The target is a WGR domain-containing protein from Morganellaceae.

Target sequence: MVKQISTHSQEYRGFIIITLPRNATRKITQYHVTLSDGDDSCHSFGKFDALAQATGFIDSLFDKK

Starting antibody Fv: VH: QVQLVQSGAEVKKPGASVKVSCKASGYTYTDVNMNWMRQAPGQGLEWMGWIDLENGGTTYADKFQGRVTFTLDTSISTAYMELSRLRSDDTAVYYCARNGYEANLPLYWGQGTLVTVSS VL: DVVMTQSPLSLPVTLGQPASISCRSSQSFAGKYKYLLFHWYLQKPGQSPQLLIYLLFKRLSGVPDRFSGSGSGTDFTLKISRVEAEDVGVYYCMQTLKLPLTFGQGTKLEIK

Here is the predicted structure of the unmutated complex.
């Protein structure tokens, strides 16, 4: 279950999901999965067209191979 | 889908500059980076930096800072890499490589452009 | 810079046999999820490099399941369970932990 942090950000399993609203260049809302490591740069894990795709991707990082 | 086609091979003398083009097709989103890499003959891959395709912001590896410039012409979906003050050890195949959305790392590669620097 | 050191640099393998390539980094990928910032590329003869495995263990679409990646800390491994003729080429590890992005020096896989 995602935890709302701000208007455009949620936390899920230690990742931050940033909602990127539609604008002139982004034709659909996207969900940017990121990882922050304190005072270092933010690492991008990808952008997804739906929140469920973003959380599904995060879940796949914990699946046994 | 996404295809990157680079300009043809170049032969340059030491001290000259070279500008390599990288034309994209199948391009639907602009909020990823375009990387530039090079590979000297028989050697490994070396990252030169990237340009943000949305805003044109550049990041250069320290080794190339001051000699390399990345630019965009968005009207023709083309990225450019210009390397100045060429030396013989700049002889390499130069690649553009666009990040994919998942993992945000180099996914689509151009075919490479051989730049030969010799007197 | 994060220095990535591969071994072996040359890897002759008999068809159908397993292969293993090691990559050691000069900096630890310790920290929550940092070990995922490690990837493998393959450059087949005469071709541009292509992404093979990303985020440590995820195979790019179309990559056979005989390829697997693992590791943590500073030590990372690519394994091929049964080498096929199409697997020949140079394998590079690559890290996205820190800028500049850096590659290993490459491991040339050849069929004996």

All structures and binding effects described here come from computation, not from measurement.

The first mutant is L:Leu36Glu (H: and L: mark the antibody's heavy and light chains, target residues have no prefix, and each chain is numbered sequentially). This CDR-L1 leucine rests against Phe45 and Leu61 of the target. The mutant is predicted to bind less tightly than the parent sequence, the best design so far, which is therefore kept. No reliable bound structure emerges, but a likely cause is the cost of burying a carboxylate against two hydrophobic side chains.

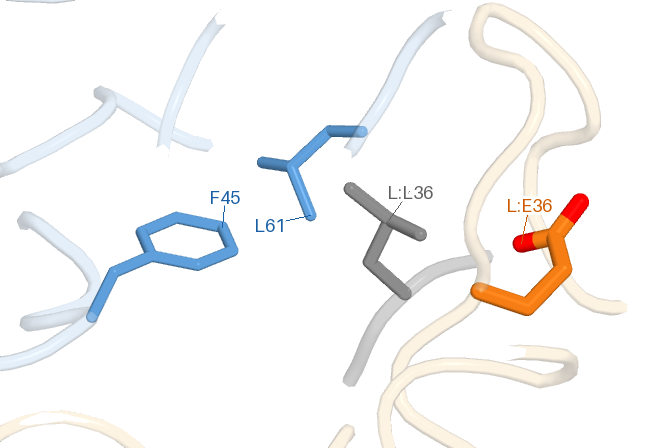
L:Leu36Glu beside Phe45 and Leu61, with the old side chain in gray, the new one in orange and target residues in blue. Dashes in these pictures mark polar contacts in a single prediction; the description keeps to bonds found in a majority of the models.

H:Asp31Leu/L:Tyr33Trp alters both chains. In CDR-H1, H:Asp31 forms salt bridges with Arg26 and Lys47 and a backbone hydrogen bond to Lys47. In CDR-L1, L:Tyr33 hydrogen-bonds to the Arg13 backbone and lies against Gly14, Phe15, Leu35 and Phe62. The pair makes the modelled interaction neither stronger nor weaker, and is not kept. Leucine trades the salt bridges for packing against Arg26 and Gln30. Tryptophan loses the Arg13 bond but reaches Leu61, while L:Lys58 loses its bond to Ser60. New packing may offset the lost polar contacts.

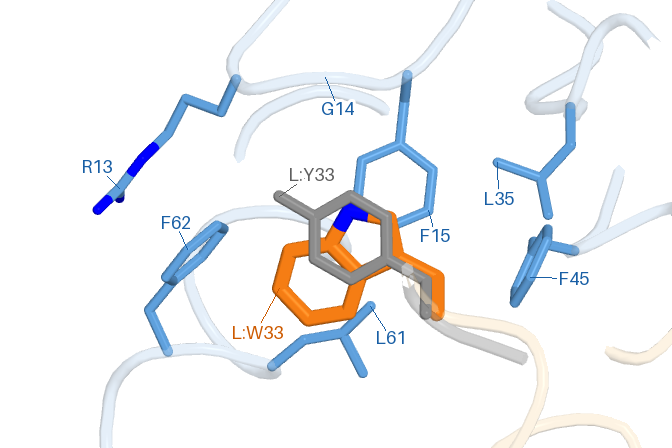
L:Tyr33Trp with target residues Arg13, Phe15, Leu35, Leu61 and Phe62.

H:Asp31Glu lengthens the side chain that pairs with Arg26 and Lys47 while preserving its charge. The predicted affinity holds steady, and the parent sequence stands. Glutamate forms neither salt bridge, but it touches Arg26, bonds to that residue's backbone and retains the backbone bond to Lys47. The salt bridges thus appear replaceable.

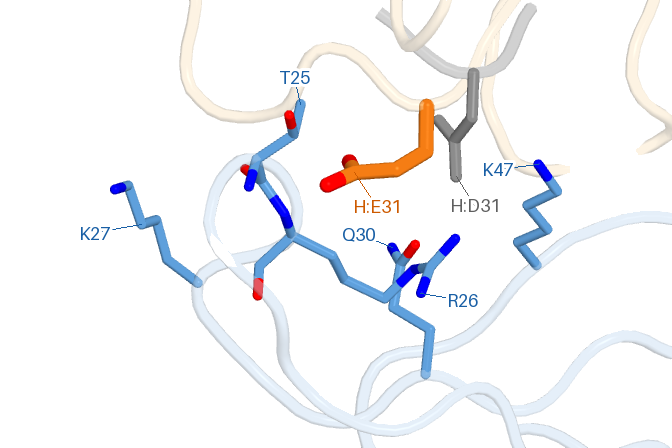
H:Asp31Glu with target residues Arg26, Gln30 and Lys47.

H:Asn104Asp puts a charge on a CDR-H3 residue that touches and hydrogen-bonds to Ser44. The mutation seems to enhance the computed affinity, and it enters the parent sequence. Aspartate keeps both Ser44 contacts, and nearby H:Glu102 now meets Phe48. A carboxylate may accept a stronger hydrogen bond than an amide does, although the contacts alone do not establish the cause.

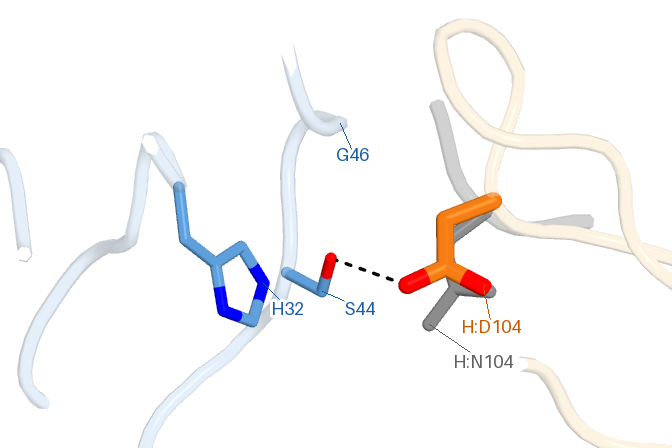
H:Asn104Asp with target residues His32, Ser44 and Gly46.

H:Thr30Tyr/H:Asp31Lys enlarges a threonine that only grazes Thr25 and reverses the charge facing Arg26 and Lys47. This mutant is expected to bind more tightly, and it becomes the parent sequence. Tyrosine lies against Ile28 and Gln30, and the lysine backbone bonds to Gln30. In addition, H:Tyr29 gains packing and a backbone-to-backbone hydrogen bond with Lys27, and H:Glu54 settles against Arg26. The broader contact probably outweighs the lost salt bridges, though neither mutation can be credited alone.

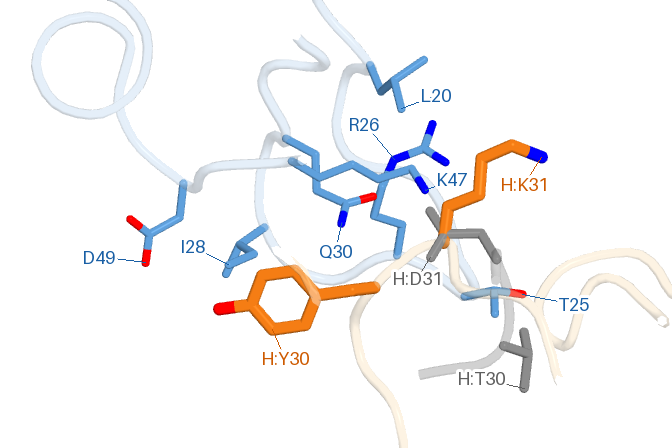
H:Thr30Tyr/H:Asp31Lys with target residues Thr25, Arg26, Ile28, Gln30 and Lys47.

H:Lys31Asp/L:Tyr33Asn replaces the lysine bonded to Gln30 and the tyrosine that covers Gly14, Phe15, Leu35 and Phe62. Relative to the parent sequence, the predicted interaction is much weaker, and the pair is discarded. Aspartate regains a salt bridge with Lys47, but H:Tyr30 leaves Ile28 and Gln30, and H:Tyr29 loses its Lys27 bond. Asparagine reaches only Phe15 and Leu35. Losses in both chains probably contribute.

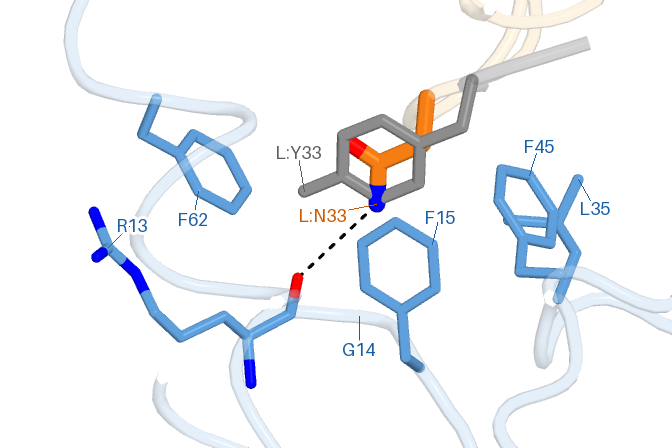
L:Tyr33Asn with target residues Arg13, Gly14, Phe15, Leu35 and Phe62.

H:Tyr29Trp/H:Glu54Tyr changes the tyrosine paired with Lys27 and a CDR-H2 glutamate that touches Thr25 and forms a salt bridge with Arg26. The computed affinity declines sharply, so neither mutation is kept. Tryptophan finds no stable contact, the new tyrosine touches only Thr25, and H:Tyr30 and H:Lys31 lose their hold on Ile28 and Gln30. H:Lys31 also ends up near Arg26, suggesting that repulsion compounds a poorer fit of CDR-H1.

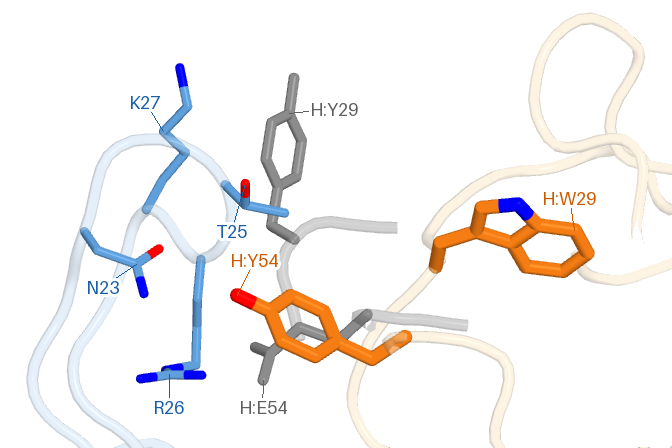
H:Tyr29Trp/H:Glu54Tyr with target residues Asn23, Thr25, Arg26 and Lys27.

H:Lys31Arg/L:Tyr33Pro again replaces the residues that bond to Gln30 and Arg13, respectively. The pair seems to diminish the predicted affinity greatly and is set aside. The arginine backbone bonds to Lys47, while proline touches Phe15, Leu35 and Phe45 but misses Arg13, Gly14 and Phe62. Other heavy-chain contacts are both gained and lost. Proline's short reach and constrained backbone are plausible causes, although arginine may share the responsibility.

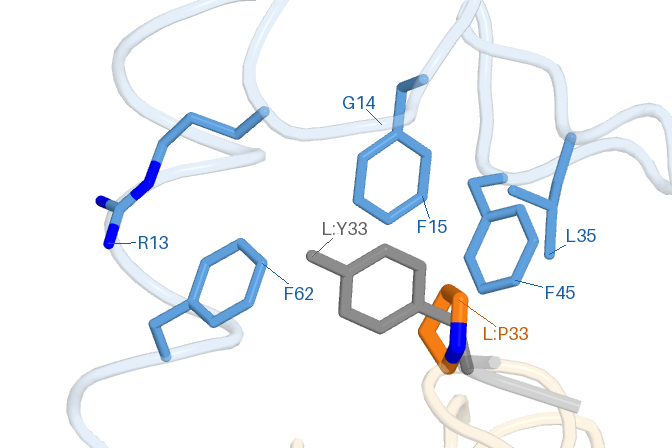
L:Tyr33Pro with target residues Arg13, Phe15, Leu35, Phe45 and Phe62.

L:Tyr33Asn, now on its own, exchanges the ring that spans Arg13, Gly14, Phe15, Leu35 and Phe62 for a small amide. The mutant is modelled as binding less tightly than the parent sequence, which is retained. Asparagine touches only Phe15, and heavy-chain contacts with Arg26, Lys27 and Phe57 also drop away. This single mutation shows that the tyrosine matters, probably because a small polar group cannot cover such a broad hydrophobic patch.

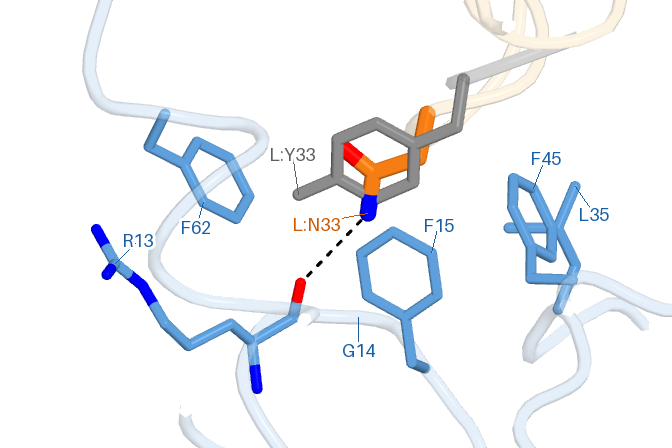
L:Tyr33Asn with target residues Arg13, Phe15, Leu35, Phe45 and Phe62.

H:Glu54Asn/L:Leu37Phe neutralizes the salt-bridge partner of Arg26 and enlarges a CDR-L1 leucine lying against His43 and Phe45. Together they make the computed interaction far weaker and are not carried forward. Phenylalanine adds Leu35 to its contacts, but asparagine has no lasting partner. H:Tyr29 leaves Lys27, H:Tyr30 leaves Ile28, and H:Lys31 again approaches Arg26. The glutamate may help these two positive charges coexist, though crowding by phenylalanine cannot be excluded.

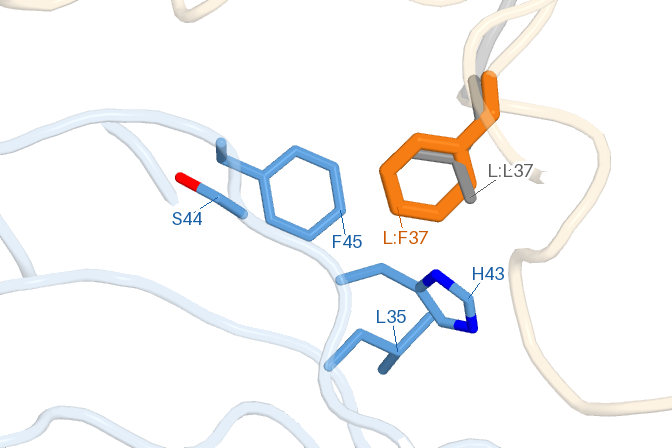
L:Leu37Phe with target residues Leu35, His43 and Phe45.

L:Leu55Ala/L:Phe57Met alters CDR-L2, where the leucine contacts the target's Phe45 and Phe57 and the phenylalanine contacts Leu61. The expected affinity declines steeply, and the parent sequence is unchanged. The complex is too uncertain for new contacts to be assigned. Shortening one side chain and making the other more flexible presumably loosens the hydrophobic packing.

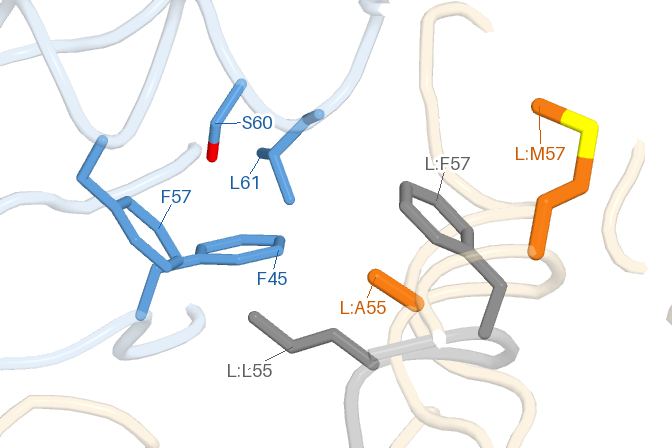
L:Leu55Ala/L:Phe57Met with target residues Phe45, Phe57, Ser60 and Leu61.

H:Tyr29His/L:Tyr33Phe replaces two tyrosines, the first bonded to the backbone of Lys27 and the second to that of Arg13. The pair seems to diminish the modelled affinity and is dropped. Histidine preserves the Lys27 contacts. Phenylalanine, lacking the hydroxyl, loses the Arg13 bond and exchanges Gly14 and Leu35 for Phe45 and Leu61. That shift may be costly, but the tryptophan mutant lost the same bond without a net penalty, and histidine could also play a part.

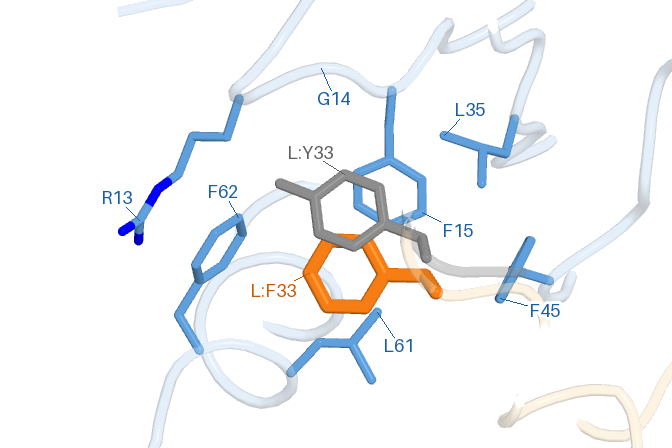
L:Tyr33Phe with target residues Arg13, Phe15, Phe45, Leu61 and Phe62.

H:Glu54Phe/L:Lys34Ile puts hydrophobic side chains in place of the salt-bridge partners of Arg26 and Asp37. The CDR-L1 lysine also lies along Leu35 and His43. This mutant is predicted to bind far less tightly than the parent sequence and is rejected. Phenylalanine still touches Thr25 and Arg26, whereas isoleucine merely brushes Leu35 and His43. Both salt bridges disappear, as do the antibody's hydrogen bonds to Lys27 and Arg13. Hydrophobic contact apparently cannot replace charge pairing at one or both sites.

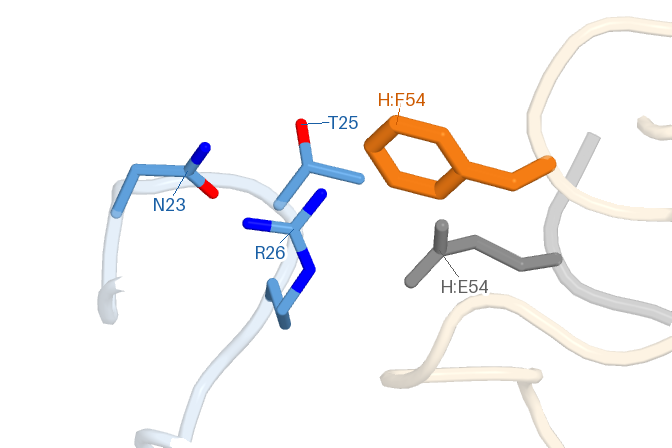
H:Glu54Phe with target residues Asn23, Thr25 and Arg26.

H:Lys31Asp/H:Ala103Ile exchanges the lysine bonded to Gln30 for the original aspartate and enlarges a CDR-H3 alanine that has no stable contact in the parent sequence. The predicted affinity improves, and both mutations are adopted. Aspartate recovers its salt bridge and backbone bond with Lys47, while isoleucine only grazes Phe45. H:Tyr101 now lies against Gln30 and Lys47 and hydrogen-bonds to Gln30, although H:Tyr29 leaves Lys27 and H:Tyr30 leaves Ile28. A closer fit around Lys47 may explain the gain, but the two mutations' shares cannot be separated.

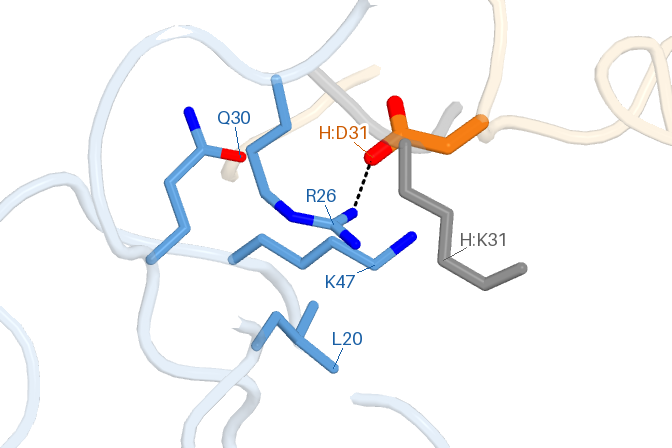
H:Lys31Asp with target residues Arg26, Gln30 and Lys47.

L:Leu36Gly removes the side chain that rests on Phe45. It makes the modelled interaction much weaker, and the leucine stays. Glycine has no stable contact, and L:Lys34 loses its packing against Leu35. Because glutamate is also unfavorable here, the position probably needs hydrophobic bulk, and glycine may loosen the loop as well.

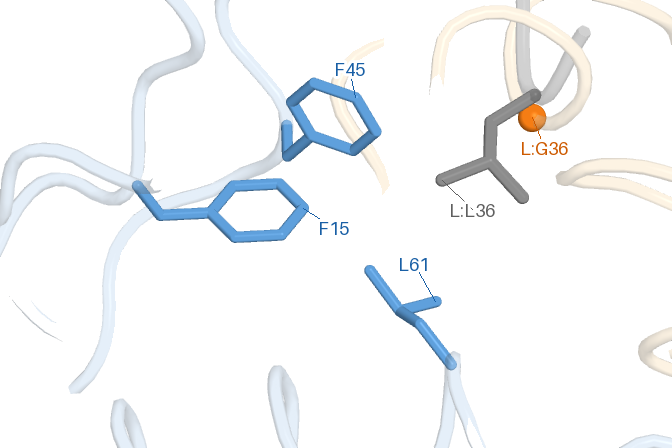
L:Leu36Gly with target residues Phe15, Phe45 and Leu61.

The best design overall is H:Thr30Tyr/H:Ala103Ile/H:Asn104Asp, with H:Asp31 restored. It is predicted to bind far more tightly than the starting antibody, and its interface is modelled with confidence.

Final sequence: VH: QVQLVQSGAEVKKPGASVKVSCKASGYTYYDVNMNWMRQAPGQGLEWMGWIDLENGGTTYADKFQGRVTFTLDTSISTAYMELSRLRSDDTAVYYCARNGYEIDLPLYWGQGTLVTVSS VL: DVVMTQSPLSLPVTLGQPASISCRSSQSFAGKYKYLLFHWYLQKPGQSPQLLIYLLFKRLSGVPDRFSGSGSGTDFTLKISRVEAEDVGVYYCMQTLKLPLTFGQGTKLEIK

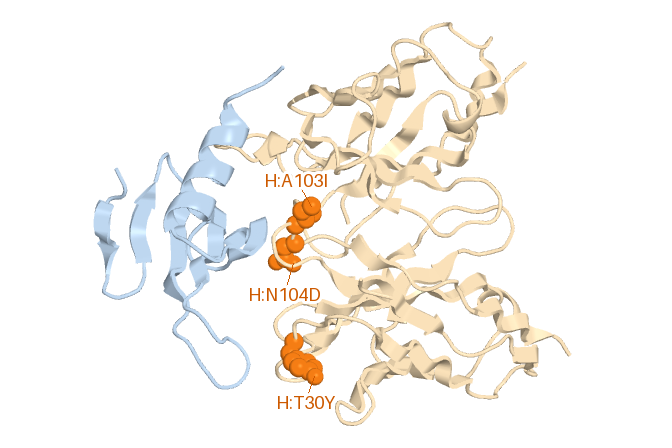
The final complex, with the target in pale blue, the antibody in pale orange and side chains that differ from the start as orange spheres.

Against this target, the predictions favor a light chain that covers the hydrophobic surface formed by Phe15, Leu35, Phe45, Phe57, Leu61 and Phe62. That means a large aromatic residue at L:33, where tyrosine also bonds to the Arg13 backbone, and nonpolar bulk at L:Leu36. The results also support keeping L:Leu37, L:Leu55 and L:Phe57, along with the positive charge of L:Lys34 opposite Asp37, although that evidence comes from double mutants.

In the heavy chain, they favor a CDR-H3 that pairs with the backbone of the target strand at Phe45 and Lys47, with H:Tyr101 reaching Gln30 and an aspartate at H:104 bonding to Ser44. H:31 tolerates several side chains, with aspartate supplying a salt bridge to Lys47. H:Tyr30 and H:Ile103 are supported only as members of favorable pairs, and H:Glu54 is best retained, since every pair that replaces it fares far worse. The changes to avoid are those that put a charge on the hydrophobic surface, shrink the side chains covering it, or strip the charges from H:Glu54 and L:Lys34.